The binder covers a patch of helices, strands and loops that mixes aromatic, polar and charged side chains. This surface belongs to the chitin-binding type-4 domain of chitin-binding protein CbpD from Pseudomonas aeruginosa.

Target sequence: HGSMETPPSRVYGCFLEGPENPKSAACKAAVAAGGTQALYDWNGVNQGNANGNHQAVVPDGQLCGAGKALFKGLNLARSDWPSTAIAPDASGNFQFVYKASAPHATRYFDFYITKDGYNPEKPLAWSDLEPAPFCSITSVKLENGTYRMNCPLPQGKTGKHVIYNVWQRSDSPEAFYACIDVS

Starting minibinder, 92 residues: GITIDDIAAEFNDPDSRKKVKKKLIAVRKVLRQIYYLFQEFYEDYFLGKSDEPKDDVYNDFVIMLKQLLIQLKQNTKELIQAIEDYLIKQAQ

Predicted starting complex, target first:
Amino acid sequence: HGSMETPPSRVYGCFLEGPENPKSAACKAAVAAGGTQALYDWNGVNQGNANGNHQAVVPDGQLCGAGKALFKGLNLARSDWPSTAIAPDASGNFQFVYKASAPHATRYFDFYITKDGYNPEKPLAWSDLEPAPFCSITSVKLENGTYRMNCPLPQGKTGKHVIYNVWQRSDSPEAFYACIDVS
Amino acid sequence: GITIDDIAAEFNDPDSRKKVKKKLIAVRKVLRQIYYLFQEFYEDYFLGKSDEPKDDVYNDFVIMLKQLLIQLKQNTKELIQAIEDYLIKQAQ
């Protein structure tokens, strides 16, 4: 169980705002559509039977909610989701910090980014993501309840994008999914 | 029922009211996380809604509950401190 802490995933960011009275219009709309439980369960955006076949278990338009009814509010096609400004360090890297409330043996963390011309007012589909991950991490160390992952950022991306993070367990078919709103 | 705003209103110092309200919200947030964690555990372990081995379901539950209980203790300490600060101020 887990989600992205730095930058905050969509679900974790809404949880930090406060599920009972979110500040942003997008998080308010997410609660109105799917309820507050989805935000309290921020670490449970998963599919138990993915086994590396993520497109088979997470339908188009439901990427951010992992195809689960509980998380349907995360799928709302809006241009006003709170986003985090990110930039590479001097070496071209960014450190992603994944909050692992229940750590697991890891097959990989894959990081995808939306294609140029991504339209946030359209439901996010697999075809909206670049076909290959820009970063794939296969060895992680748990430090203070987090996995810290250094990734090169994709070059030439400007404006609002979604980074789609996939955590596939090595000892189970279970995978965890997160939409990360960046700019 | 009684709301956090109802409770906070009994603190007649604006700074104390704001502080107590903030700490009450933080405690409620953790209690609700614990509630949904127990709900997930019940469904996965007793109703068999997880494909994972029961030992893995149980171990994940224990790890997450321990972390939440630590957070609840800290948030409760901070709430108590906010109330004590108010009472000390009222005695002056």

All structures and outcomes here are predictions, with no measurements behind them. Each round mutates the template, meaning the best design so far.

Q: Would arginine 32 to phenylalanine, aspartate 60 to leucine and glutamine 67 to serine together mature affinity?

A: No, predicted affinity erodes sharply. In the template, Arg32 forms a salt bridge with target Glu20, Asp60 hydrogen-bonds to target His104, and Gln67 grazes target Ser101. The variant cannot be placed reliably. Losing those polar partnerships may be why, though no one mutation can be blamed.

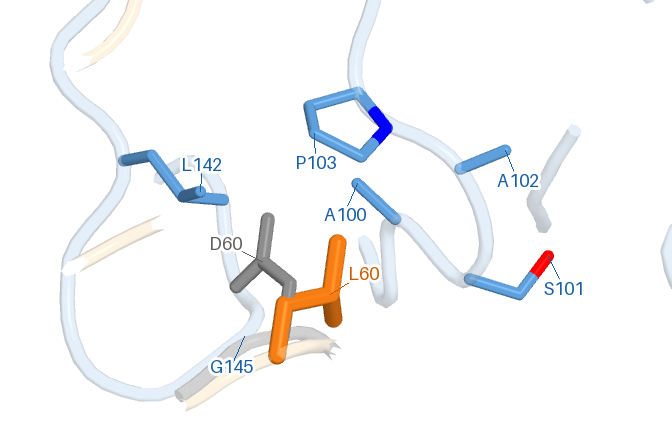
Aspartate 60 (gray) to leucine (orange) near target Ser101, Ala102 and Pro103 (blue), with the old binder laid onto the new pose. The close-ups each come from a single predicted structure, whose polar contacts are dashed; the text follows the consensus of the predictions, so the two can differ.

Q: I need a binder at least as good as the template. Does lysine 29 to aspartate clear that bar?

A: Yes, it roughly matches the template in predicted binding, but is not kept. Lys29 rests on target Phe15 and hydrogen-bonds to its backbone, whereas Asp29 touches and hydrogen-bonds to target Tyr40. One attachment seems to substitute for the other.

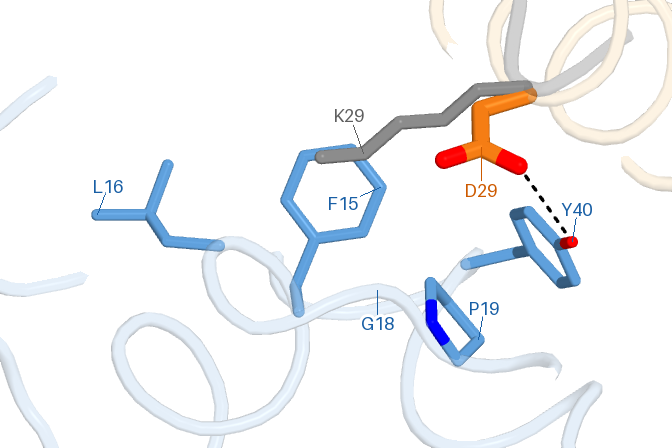
Lysine 29 to aspartate, near target Phe15 and Tyr40.

Q: Briefly, what is the expected effect of glutamine 33 to tryptophan, glutamate 52 to tyrosine and methionine 64 to serine?

A: They are expected to diminish binding greatly. Gln33 originally meets target Phe15, Glu52 pairs with target Arg169, and Met64 lies against target His1, Ser101 and Ala102. No dependable binding arrangement emerges afterward. Added bulk, lost charge and reduced packing could each contribute.

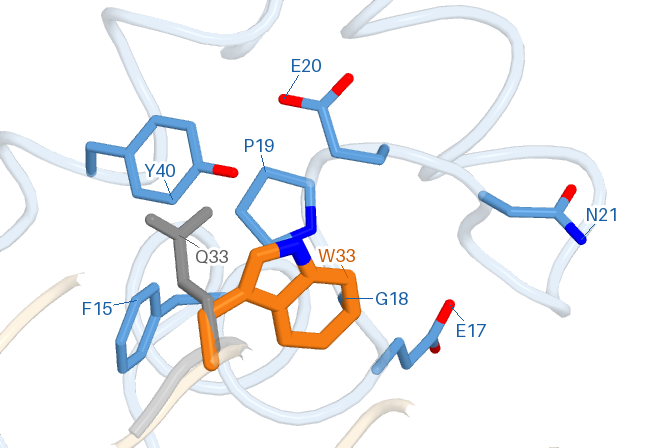
Glutamine 33 to tryptophan near target Phe15, Glu20 and Tyr40, with the old binder laid onto the new pose.

Q: Would glutamine 67 to leucine make the binder better?

A: Probably not; predicted binding looks far worse. Gln67 only brushes target Ser101, yet with leucine the binder's placement becomes uncertain. So light a contact does not explain so large a loss.

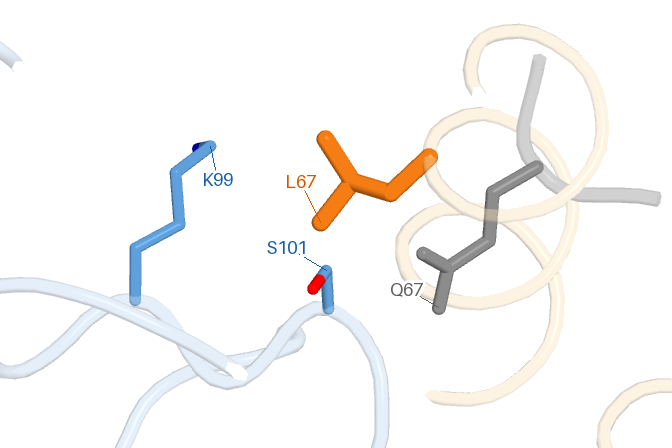
Glutamine 67 to leucine, near target Lys99 and Ser101.

Q: Is methionine 64 to valine a gain, a loss or neutral for binding?

A: A large predicted loss. Met64 reaches from the binder's third helix to target His1, Ser101 and Ala102, while the valine variant has no convincing fit. A short, branched side chain probably cannot follow this surface as flexible methionine does.

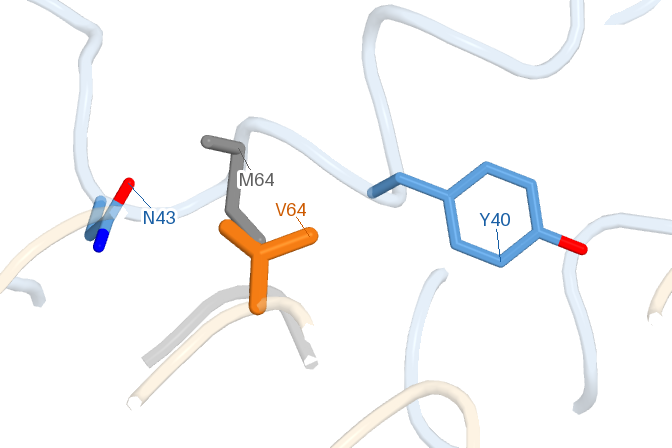
Methionine 64 to valine near target Tyr40 and Asn43, with the old binder laid onto the new pose.

Q: Would lysine 29 to aspartate, arginine 32 to lysine and glutamate 52 to lysine count as affinity-maturing?

A: Yes, predicted affinity rises greatly, and this becomes the template. Asp29 again trades target Phe15 for Tyr40, and Lys32 preserves arginine's contacts with target Glu20 and Tyr40. Glu52 pairs with target Arg169 but sits near the like-charged Glu174; Lys52 reverses this, touching and pairing with Glu174 while lying near Arg169.

Because Asp29 alone is neutral, the benefit plausibly involves one or both lysines, though their effects are not separated.

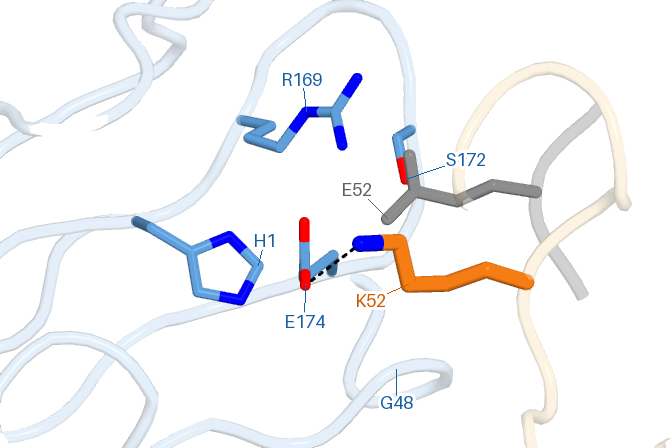
Glutamate 52 to lysine, near target Arg169 and Glu174.

Q: Does aspartate 51 to glycine at least match the template?

A: Yes, it slightly surpasses it in predicted binding and is carried forward. This loop position gives up its contact with target Asn49, while binder Glu40 gains a hydrogen bond to target His1 and binder Asp60 gains contacts with target Ala102 and His104. A more flexible loop may help the neighboring helices settle.

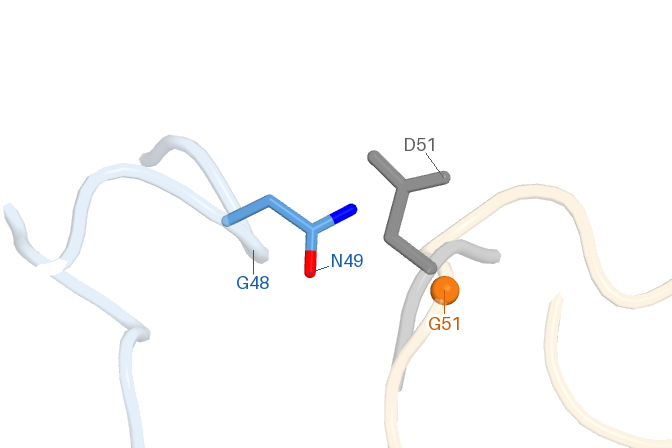
Aspartate 51 to glycine, near target Gly48 and Asn49.

Q: In short, what should valine 57 to isoleucine do to binding?

A: It is expected to have essentially no effect, and the template stays. Neither side chain holds a lasting contact with the target, so the extra carbon presumably adds little.

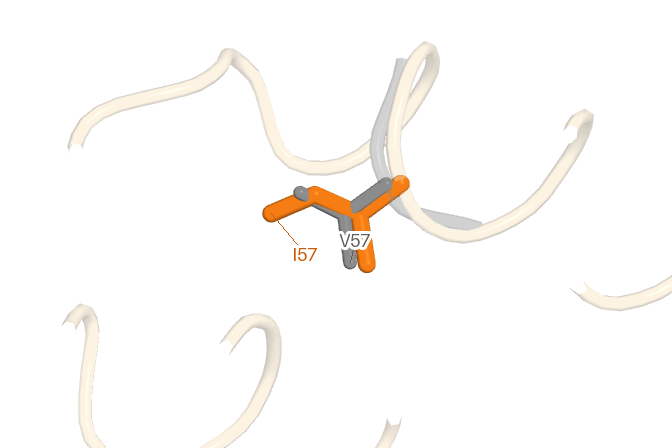
Valine 57 to isoleucine, with no target residue close enough to draw.

Q: Would aspartate 56 to tryptophan improve the binder?

A: Probably not; modelled binding looks worse. Asp56, on the third helix, forms a salt bridge with target Arg169 despite the nearby Glu174. Tryptophan instead leans on target Asp171 and Ser172, and binder Asp60 loses its hydrogen bond to target His104. The new packing apparently cannot repay the lost polar contacts.

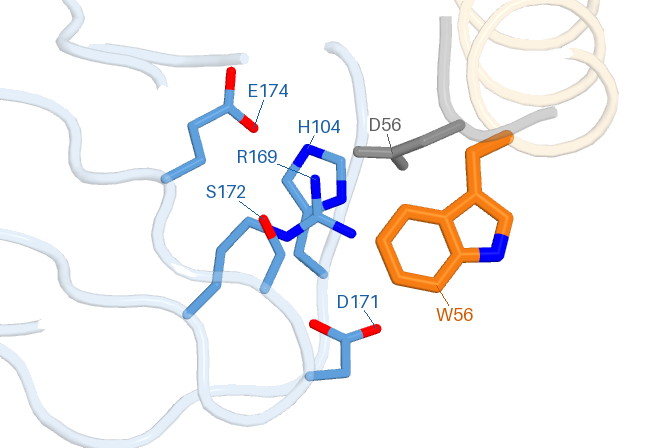
Aspartate 56 to tryptophan, near target Arg169, Asp171 and Ser172.

Q: How would you label glutamine 33 to alanine, aspartate 56 to glutamate and methionine 64 to leucine: gain, loss or neutral?

A: Loss, and by prediction a large one. Gln33 lies against target Phe15 and Tyr40, whereas alanine scarcely reaches Tyr40. Glu56 keeps the bridge to target Arg169 and Leu64 keeps methionine's partners, but hydrogen bonds to target Tyr40 and His104 disappear elsewhere. Lost packing at position 33 is a plausible cause, though the other mutations may share the blame.

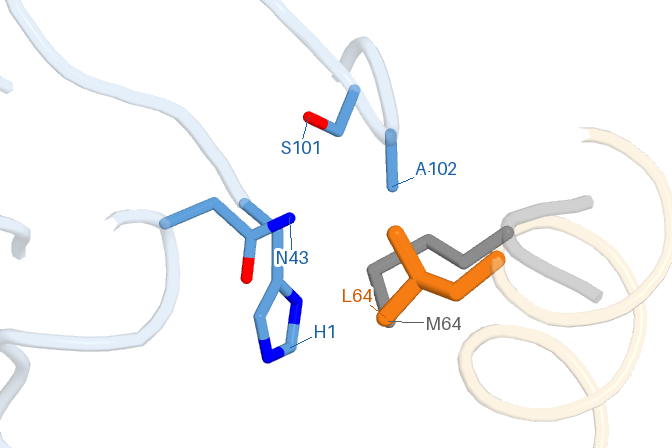
Methionine 64 to leucine, near target His1, Ser101 and Ala102.

Q: Do aspartate 29 to threonine, glutamate 40 to asparagine and glutamine 67 to asparagine mature affinity?

A: Yes, computed affinity improves, and all three enter the template. Thr29 gives up aspartate's hydrogen bond to target Tyr40 but touches both that residue and Phe15. Binder position 40 switches its hydrogen bond from target His1 to Asp41, a partner better suited to an amide than to an acid. Asn67 loses glutamine's hydrogen bond to the backbone of target Ser101. The credit belongs to the set.

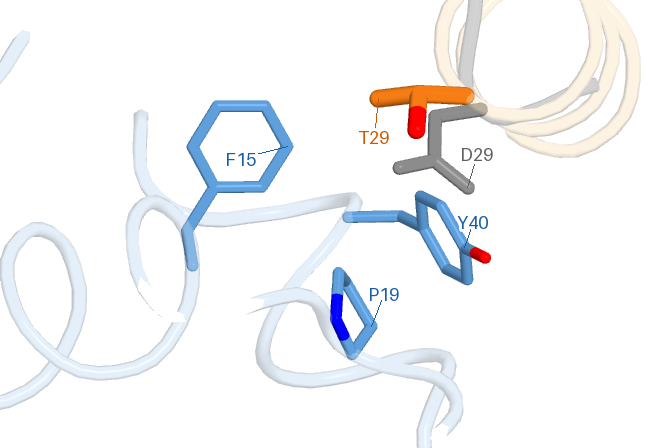
Aspartate 29 to threonine, near target Phe15, Pro19 and Tyr40.

Q: With glutamine 33 to phenylalanine, serine 50 to leucine and asparagine 67 to threonine, is the binder at least as good as the template?

A: No, its predicted binding falls far short. In the template, Gln33 sits against target Phe15 and Tyr40, while Ser50 and Asn67 skim target Gly48 and Ser101, respectively. The variant's position is too uncertain to assign contacts. Crowding at position 33 is possible, but is not tested alone.

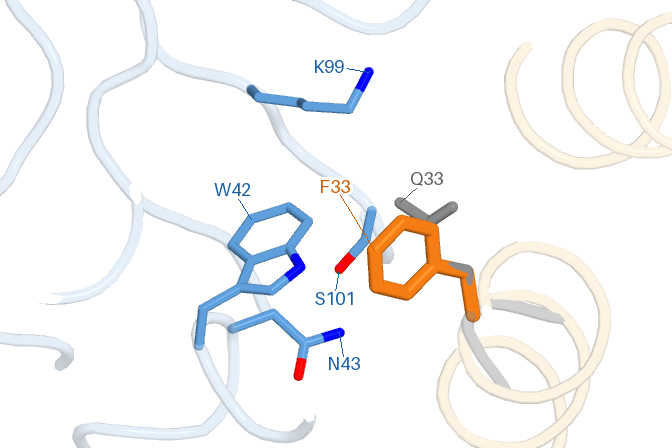
Glutamine 33 to phenylalanine near target Trp42 and Asn43, with the old binder laid onto the new pose.

Q: What effect should I expect from lysine 22 to glutamate, alanine 82 to valine and glutamine 90 to glutamate?

A: No appreciable effect on binding is expected, so the template stands. None of these helical positions engages the target consistently, before or after mutation.

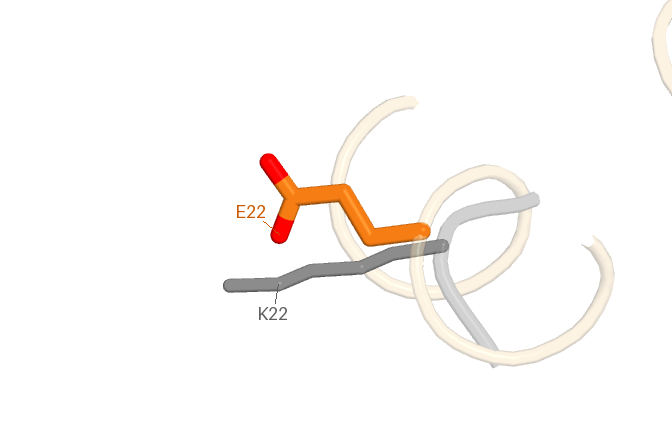
Lysine 22 to glutamate, with no target residue close enough to draw.

Q: Would asparagine 12 to aspartate, threonine 29 to asparagine and isoleucine 63 to tyrosine make a better binder?

A: Probably not; predicted binding looks unchanged, and they are not kept. Position 12 stays out of the interface. Asn29 retains target Tyr40 but loses Phe15, while Tyr63 spreads over target Ser101, Ala102 and Pro103, a stretch that isoleucine only grazes. These changes may cancel, or each may matter little.

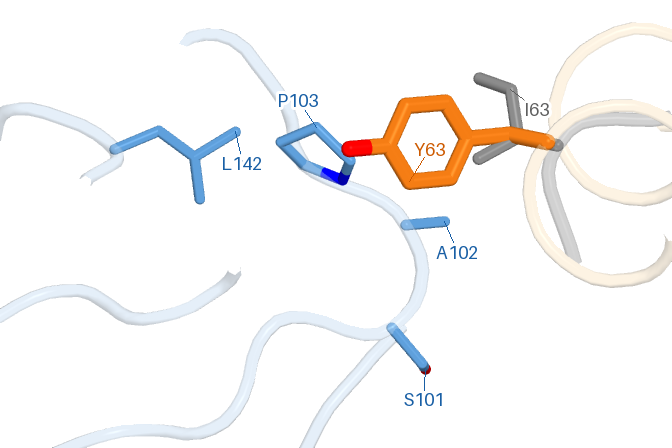
Isoleucine 63 to tyrosine, near target Ser101, Ala102 and Pro103.

The best design overall carries Thr29, Lys32, Asn40, Gly51, Lys52 and Asn67, and is predicted to bind far better than the start.

Its sequence: GITIDDIAAEFNDPDSRKKVKKKLIAVRTVLKQIYYLFQNFYEDYFLGKSGKPKDDVYNDFVIMLKNLLIQLKQNTKELIQAIEDYLIKQAQ

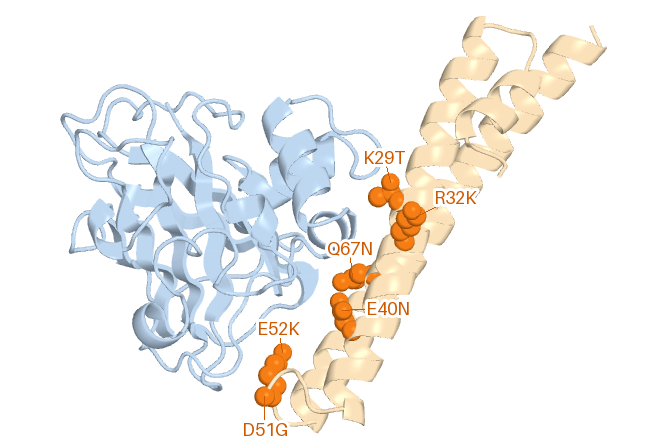
The final complex, with the target pale blue, the binder pale orange and side chains that differ from the start as orange spheres.

On the binder's second helix, the predictions favor modest polar side chains, Thr29 and Gln33, against target Phe15 and Tyr40. Beside them, Tyr36 covers target Gln37 and Tyr40, Arg28 and Lys32 offer positive charge to target Glu20, and Asn40 hydrogen-bonds to target Asp41.

Further along, they favor a flexible Gly51, a positive Lys52 facing target Glu174, an acidic Asp56 for target Arg169, and Asp60 hydrogen-bonding to target His1 and His104. Met64 supplies a long, unbranched side chain against target His1, Ser101 and Ala102.

The predictions argue against valine at binder position 64, leucine at 67 and tryptophan at 56. Large aromatics or alanine at 33, and serine or leucine at 64, also look risky, although that evidence comes only from combined mutations.